The target was pseudouridine synthase from Vibrio.

Target sequence: MKLLLVELKELLKKHALWQTQEPTASAMSSQQPFSVDTLEPHEWLQWVFIQRIESMIKMGQPLPKGFEITPYFEEVWKLRPEYQEIILVLKKLDDNAK

Starting nanobody binder, numbered sequentially: EVQLVESGGGLVQPGGSLTLSCAASGFTFSIYAMAWYRQAPGKKRELVAGISSGGSTNYMDSVKGRFTISRDNAKNSVYLQMNSLRAEDTAVYYCATAWGWSEDADSGFLVDLWGQGTLVTVSS

Structure prediction before any mutation:
Amino acid sequence: MKLLLVELKELLKKHALWQTQEPTASAMSSQQPFSVDTLEPHEWLQWVFIQRIESMIKMGQPLPKGFEITPYFEEVWKLRPEYQEIILVLKKLDDNAK
Amino acid sequence: EVQLVESGGGLVQPGGSLTLSCAASGFTFSIYAMAWYRQAPGKKRELVAGISSGGSTNYMDSVKGRFTISRDNAKNSVYLQMNSLRAEDTAVYYCATAWGWSEDADSGFLVDLWGQGTLVTVSS
């Protein structure tokens, strides 16, 4: 899990998808799956997925199991072949959570 | 717009069976994982069963062998077949769309959308 998260963050930085300014509180309060109405896919990865998992690790909490995020990114990035290496890491994350 | 609506709850005798249904609308159901959670009086909400977009299933130990989760992507629905019901299964059952689940009581942070719940009472 931890090494895969480091790899994911490095790939987001490589593709200029890593941000320094958090989305607004309104954007972070979406009630739709993956915040599809308020967040871009990479913003959801950084500010929802990675943030929450690293917070759990920092607090010594059990890591989540059974998550499945790859199908969403395969759909939204189906026309972005440059992001395929990111999708491969997401597949490893999903497999690790089984 | 985006919602989950549960049905099928009710009063049942110990050893009985119920089928819970959850109808989803307003989103692309087939690419999301779905789950059933339950909350008994005075308890925290807990995972009961999860089902991946591809149909792989997971169950808490206490319901394994008695409950079956399934999905019908053509009907945008997820189901929970509950057999051999016991008094400890009494709870409000919630349908959820989830990007992850944990057996911990705080697993709700992995859920994006909750239904309103349907009450299941197991009593003689």

All structures and outcomes were computed, with each variant judged by a prediction model's score for the interface rather than by experiment.

Changing binder alanine 33 to histidine and tryptophan 99 to glutamate made the modelled interaction far weaker. In CDR3, Trp99 had rested against target Phe34, Trp44, Phe49 and Ile69, whereas Ala33 in CDR1 only grazed target Glu68. The variant could not be placed reliably. A charge in that hydrophobic patch was the likely cause, although neither substitution was tested alone.

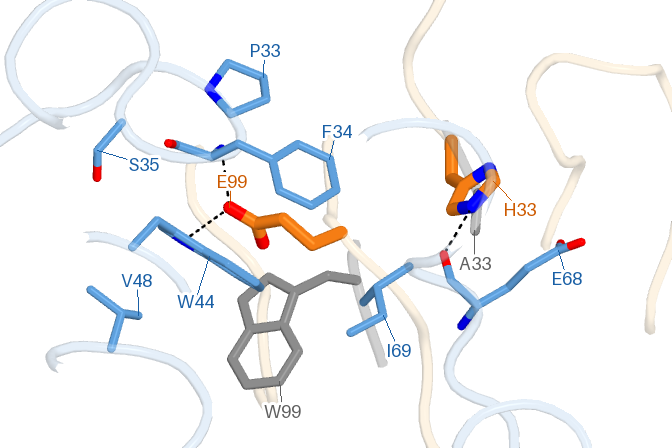
Tryptophan 99 to glutamate and alanine 33 to histidine, with old side chains gray, new ones orange, and target residues, including Trp44 and Glu68, blue. In every panel, a dashed line is a polar contact in that particular model; some don't hold up in repeat predictions, and the text doesn't count them.

With aspartate 104 to tyrosine and leucine 113 to asparagine, both in CDR3, predicted affinity decreased. Asp104 had lain against target Pro62, and Leu113 had scarcely reached target Gln31. No dependable pose emerged to explain the loss.

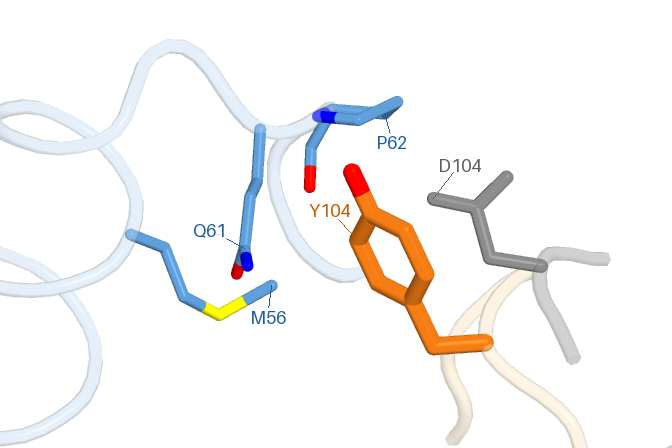
Aspartate 104 to tyrosine, near target Met56, Gln61 and Pro62.

Alanine 33 to glutamine and phenylalanine 109 to tyrosine improved the modelled interface, and this variant became the parent sequence. The longer, polar Gln33 formed a hydrogen bond to the backbone of target Gly66, while Tyr109 in CDR3 kept phenylalanine's contacts with target Arg52 and Met56. Binder Tyr32 also gained packing against target Tyr72, as did binder Trp99 against target Arg52 and Ile53. The new bond plausibly helped, but the gain belonged to the pair.

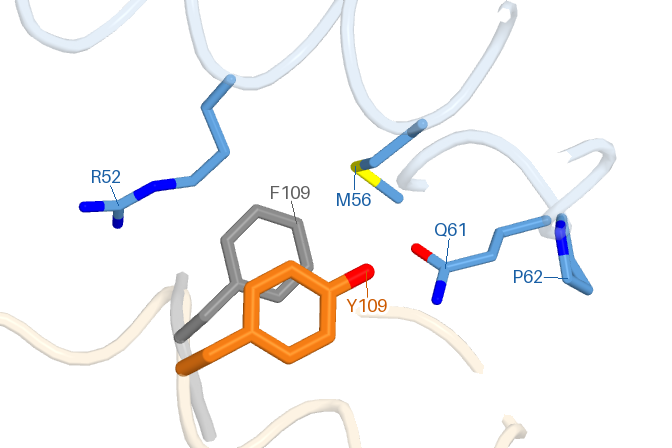
Phenylalanine 109 to tyrosine, beside target Arg52 and Met56.

Tryptophan 99 to tyrosine with alanine 105 to valine left predicted affinity about the same and was not retained. Tyr99 preserved packing against target Trp44, Phe49 and Ile69 and the backbone pairing with Glu68. Its smaller ring lost other contacts, perhaps offset by a hydrogen bond to target Arg52. Neither residue at binder position 105 made a steady contact.

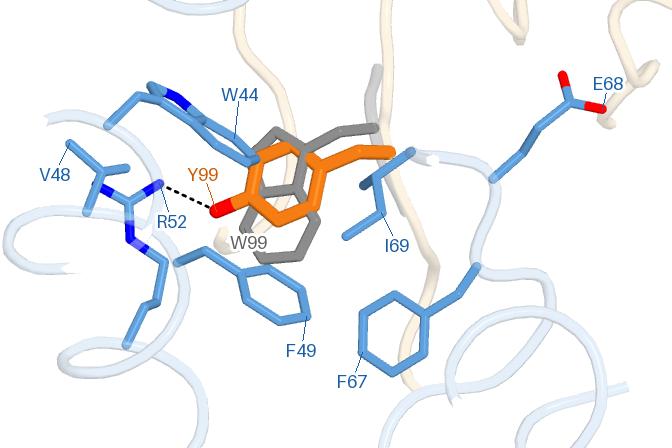
Tryptophan 99 to tyrosine, among target Trp44, Phe49, Arg52 and Ile69.

A variant combining glutamine 33 to alanine, tryptophan 101 to tyrosine and tyrosine 109 to phenylalanine was inferior by the score. Ala33 lacked the hydrogen bond to target Gly66, and Tyr101 in CDR3 still touched that glycine but lost the backbone pairing with target Lys65. Both losses suggested a looser hold on this target loop.

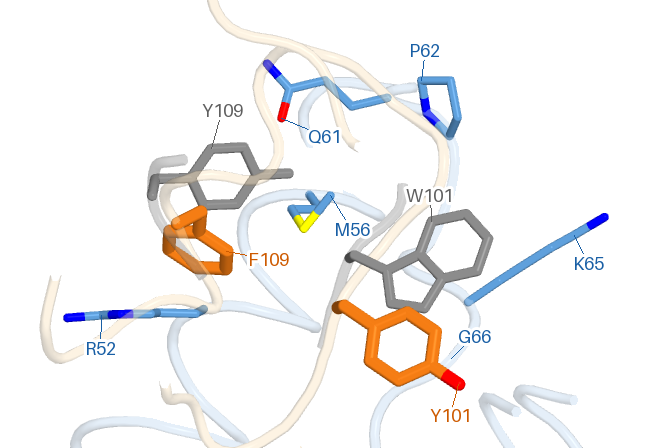
Tryptophan 101 to tyrosine and tyrosine 109 to phenylalanine, with target Arg52, Met56, Lys65 and Gly66.

After tyrosine 32 to tryptophan and glycine 100 to tryptophan, the modelled interface deteriorated. Trp32 in CDR1 stayed against target Pro33 and Phe34 but lost Tyr72. Trp100 reached target Met56, Pro64 and Phe67, where glycine had made little contact, yet its neighbour Trp99 lost target Arg52 and Ile53. The added bulk may have displaced existing packing.

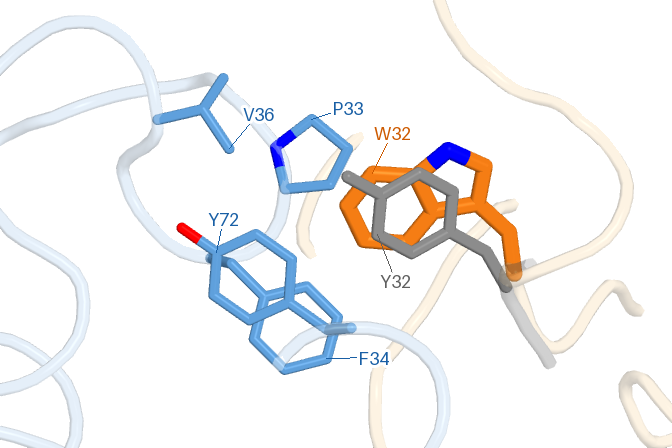
Tyrosine 32 to tryptophan, near target Pro33, Phe34 and Tyr72.

Together, tyrosine 32 to phenylalanine, tyrosine 109 to leucine and leucine 113 to methionine scored about level with the parent sequence, which was kept. Phe32 retained target Pro33, Phe34 and Tyr72, suggesting that the ring mattered more than the hydroxyl. Leu109 held target Arg52 but lost Met56, while Met113 gained packing against target Pro33, possibly in compensation.

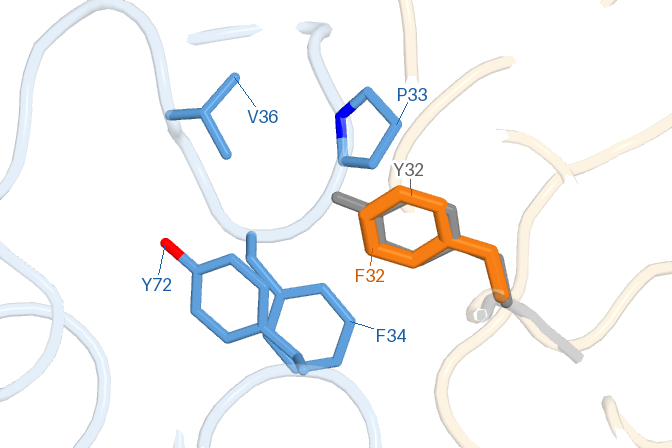
Tyrosine 32 to phenylalanine, near target Pro33, Phe34 and Tyr72.

Glutamine 33 to alanine, alanine 105 to valine and tyrosine 109 to phenylalanine weakened the modelled interaction. Val105 now met target Met56 and Phe109 kept tyrosine's contacts, but the hydrogen bond from binder position 33 to target Gly66 disappeared. This again pointed to a role for Gln33 without isolating it.

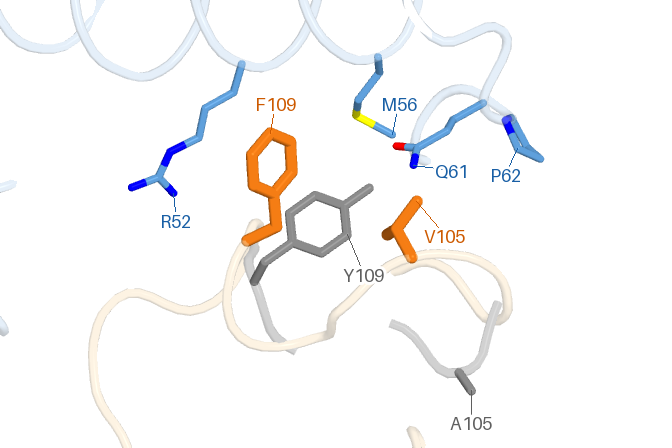
Tyrosine 109 to phenylalanine and alanine 105 to valine, with target Arg52 and Met56.

When glutamine 33 to alanine was paired with aspartate 112 to glutamate, predicted affinity decreased sharply. Gln33 had bonded to the target backbone at Gly66, and Asp112 in CDR3 had done so at Phe34 while contacting target Pro33. Both anchors may have been disturbed, but the new complex was too uncertain to confirm this.

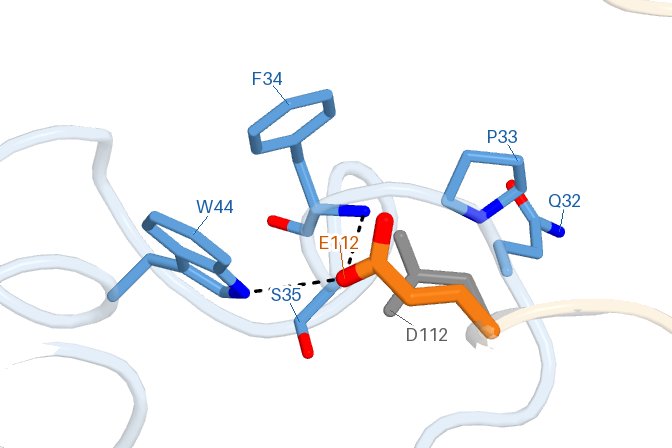
Aspartate 112 to glutamate, beside target Pro33 and Phe34.

Serine 102 to aspartate with aspartate 112 to tryptophan was far inferior by the score. Ser102 had made no steady contact, so suspicion fell on the large indole replacing Asp112 beside target Pro33 and Phe34. Without a reliable pose, crowding remained an inference.

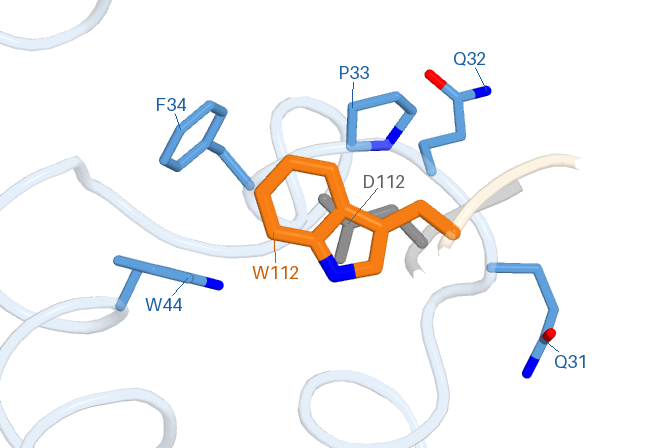
Aspartate 112 to tryptophan, near target Pro33, Phe34 and Trp44.

The CDR3 substitutions threonine 97 to valine, leucine 110 to phenylalanine and aspartate 112 to glutamine made the modelled interaction much stronger, and all entered the parent sequence. Val97 packed against target Pro33, which threonine had only brushed. Phe110 kept leucine's contact with target Pro64 and added Met56. Gln112 stayed against target Pro33 and exchanged the hydrogen bond to Phe34 for packing. More nonpolar surface and less charge probably suited these hydrophobic residues, even though binder Phe27 and Trp99 lost contact with target Pro33 and Phe34, respectively.

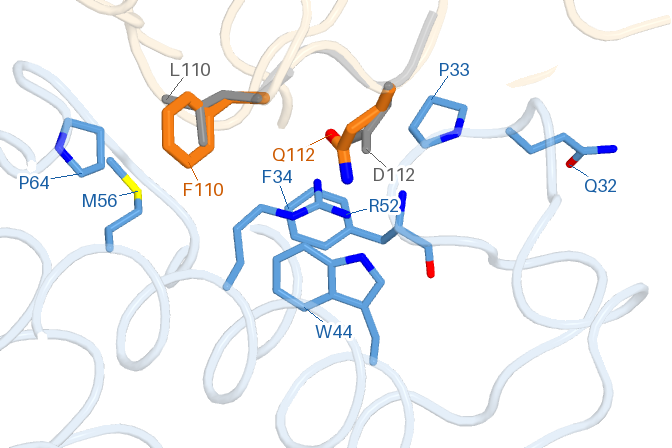
Aspartate 112 to glutamine and leucine 110 to phenylalanine, with target Pro33, Phe34, Met56 and Pro64.

With tyrosine 109 to phenylalanine and glutamine 112 to phenylalanine, the modelled interface deteriorated greatly. Phe112 added target Trp44 to glutamine's contacts, but Phe109 lost target Met56 and binder Ile31 lost target Glu75. These modest shifts did not fully explain so large a decline.

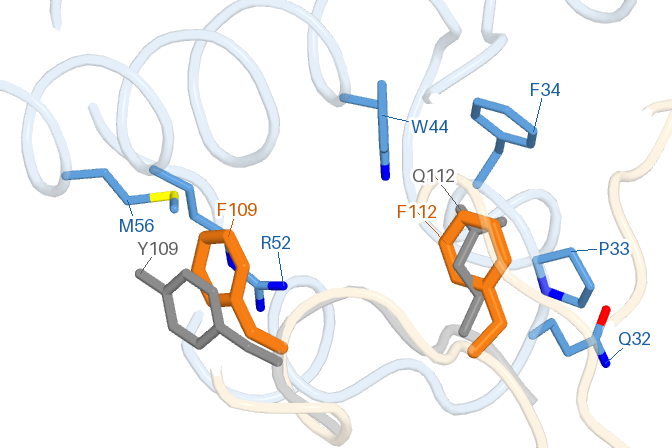
Glutamine 112 to phenylalanine and tyrosine 109 to phenylalanine, with target Phe34, Trp44, Arg52 and Met56.

Serine 53 to asparagine and phenylalanine 110 to tryptophan produced a large decrease in predicted affinity. Ser53 in CDR2 had formed hydrogen bonds to target Glu68, which Asn53 hardly touched. Trp110 extended its packing to target Arg52 and Ile53, while binder Gln112 lost target Phe34. The broader ring apparently could not make up for these losses and may have contributed to them.

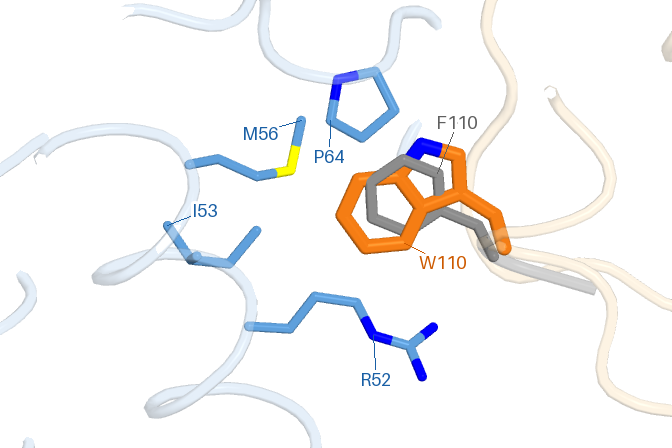
Phenylalanine 110 to tryptophan, among target Arg52, Ile53, Met56 and Pro64.

In the variant carrying tryptophan 101 to glutamine and tyrosine 109 to tryptophan, the modelled interaction became far weaker. Gln101 kept the backbone pairing with target Lys65 but not the packing against Lys65 and Gly66. Trp109 still lay against target Arg52 and Met56 but lost the backbone hydrogen bond to Arg52. Either loss could have mattered.

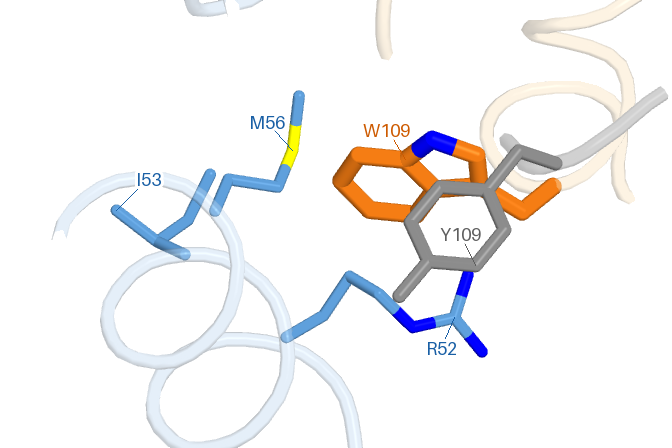
Tyrosine 109 to tryptophan, beside target Arg52, Ile53 and Met56.

Combining glycine 100 to leucine, tyrosine 109 to valine and glutamine 112 to tryptophan gave a variant far inferior by the score. The model found no trustworthy placement. Bulk had been added beside target Pro64 and Phe34 and removed beside target Arg52 and Met56, so no single cause could be assigned.

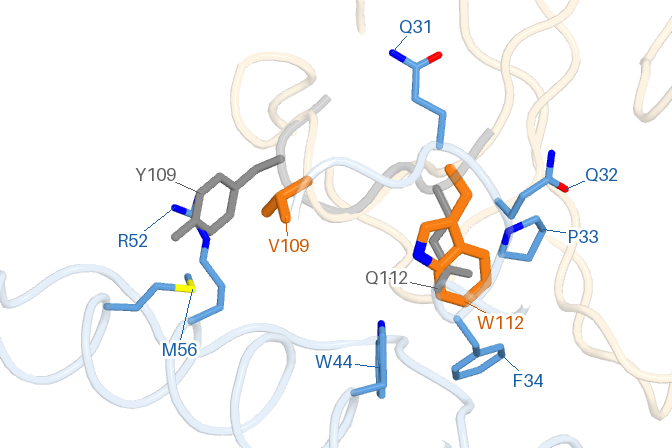
Glutamine 112 to tryptophan and tyrosine 109 to valine, with target Pro33, Phe34, Arg52 and Met56.

Following tryptophan 99 to methionine and glutamine 112 to isoleucine, predicted affinity decreased steeply. The binding arrangement was unresolved. Methionine may have covered the patch around target Trp44 and Phe49 less well than an aromatic ring, and branched isoleucine may have fitted poorly where glutamine had met target Pro33 and Phe34.

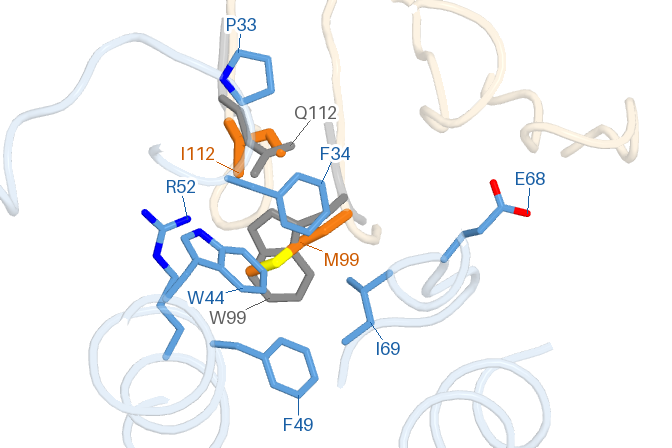
Tryptophan 99 to methionine and glutamine 112 to isoleucine, near target Pro33, Phe34, Trp44 and Phe49.

Asparagine 58 to aspartate with glycine 100 to alanine was superior by the score and became the parent sequence. Position 58 in CDR2 had no steady contact before or after. Ala100 settled against target Pro64 and Phe67, which glycine had only skimmed. Its methyl group probably filled a small gap, although a contribution from Asp58 was not excluded.

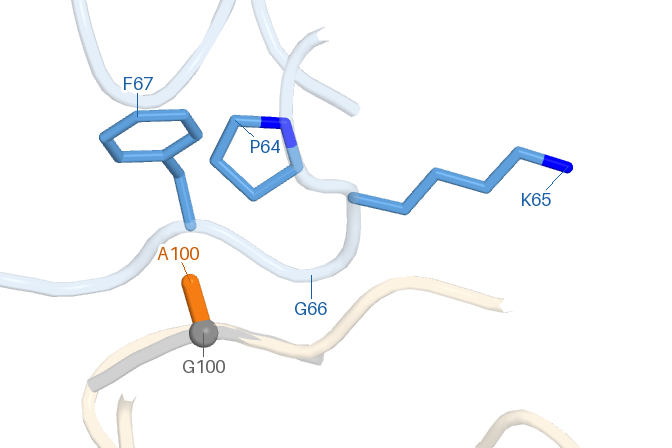
Glycine 100 to alanine, beside target Pro64, Lys65, Gly66 and Phe67.

With glutamine 33 to leucine, serine 53 to phenylalanine and leucine 113 to serine, the modelled interface deteriorated severely. Leu33 lost the hydrogen bond to target Gly66. Phe53 packed against target Glu68 and Pro71 and kept the backbone bond to Glu68, but lacked serine's side-chain bond. New bonds from binder Ser113 to target Gln31 and binder Trp101 to target Gly66 apparently did not compensate.

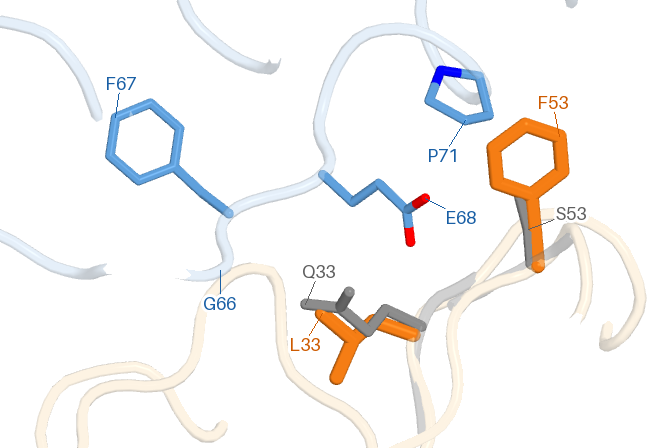
Serine 53 to phenylalanine and glutamine 33 to leucine, near target Gly66, Glu68 and Pro71.

Alanine 100 to glycine and phenylalanine 110 to leucine made the modelled interaction weaker. Gly100 gave up packing against target Pro64 and Phe67, Leu110 no longer reached target Met56, and binder Tyr109 lost its backbone bond to target Arg52. The smaller residues seemed to leave this surface underfilled.

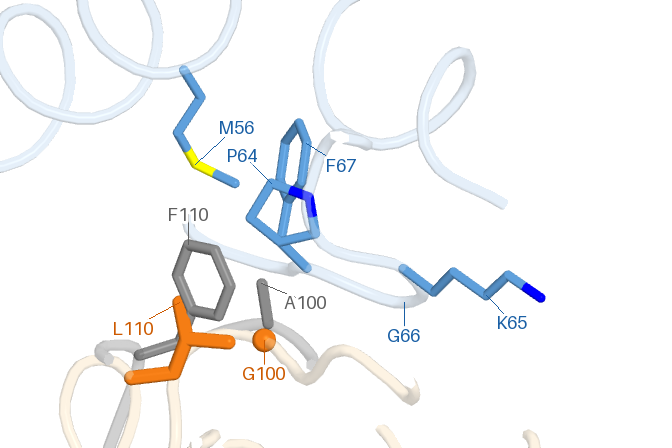
Alanine 100 to glycine and phenylalanine 110 to leucine, with target Met56, Pro64 and Phe67.

The best design carried the new residues Gln33, Asp58, Val97, Ala100, Tyr109, Phe110 and Gln112. It was far superior to the start by the score, and its interface was predicted with confidence.

Final sequence: EVQLVESGGGLVQPGGSLTLSCAASGFTFSIYQMAWYRQAPGKKRELVAGISSGGSTDYMDSVKGRFTISRDNAKNSVYLQMNSLRAEDTAVYYCAVAWAWSEDADSGYFVQLWGQGTLVTVSS

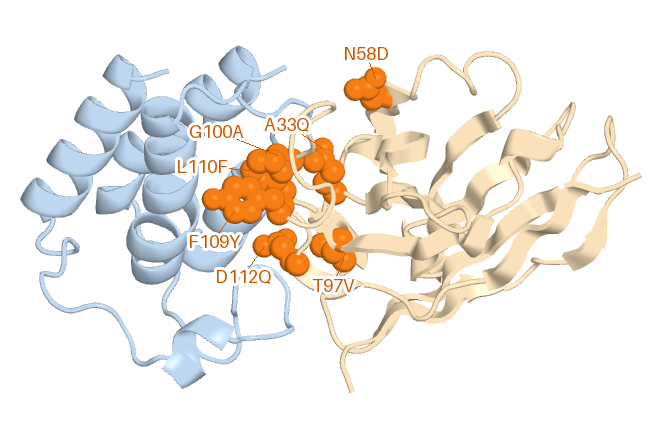
The final complex, with the target pale blue, the binder pale orange and side chains that differ from the start as orange spheres.

Overall, the predictions favored an aromatic residue at binder position 99 against target Trp44, Phe49 and Ile69, with closely sized packing nearby: Ala100 against target Pro64 and Phe67, Phe110 against target Met56 and Pro64, and Tyr109 against target Arg52 and Met56. Around target Pro33 and Phe34, they favored tyrosine or phenylalanine at binder position 32, together with Val97 and neutral Gln112. The target loop from Lys65 to Glu68 was best held by hydrogen bonds from the side chains of binder Gln33 and Ser53 and the backbones of Trp99 and Trp101. They disfavored variants that removed those polar side chains, replaced Trp101, or placed a charge at binder position 99, a bulky residue at 100, tryptophan at 109 or 110, or an aromatic or branched residue at 112. Because the substitutions were tested in groups, these preferences at single positions remained inferences.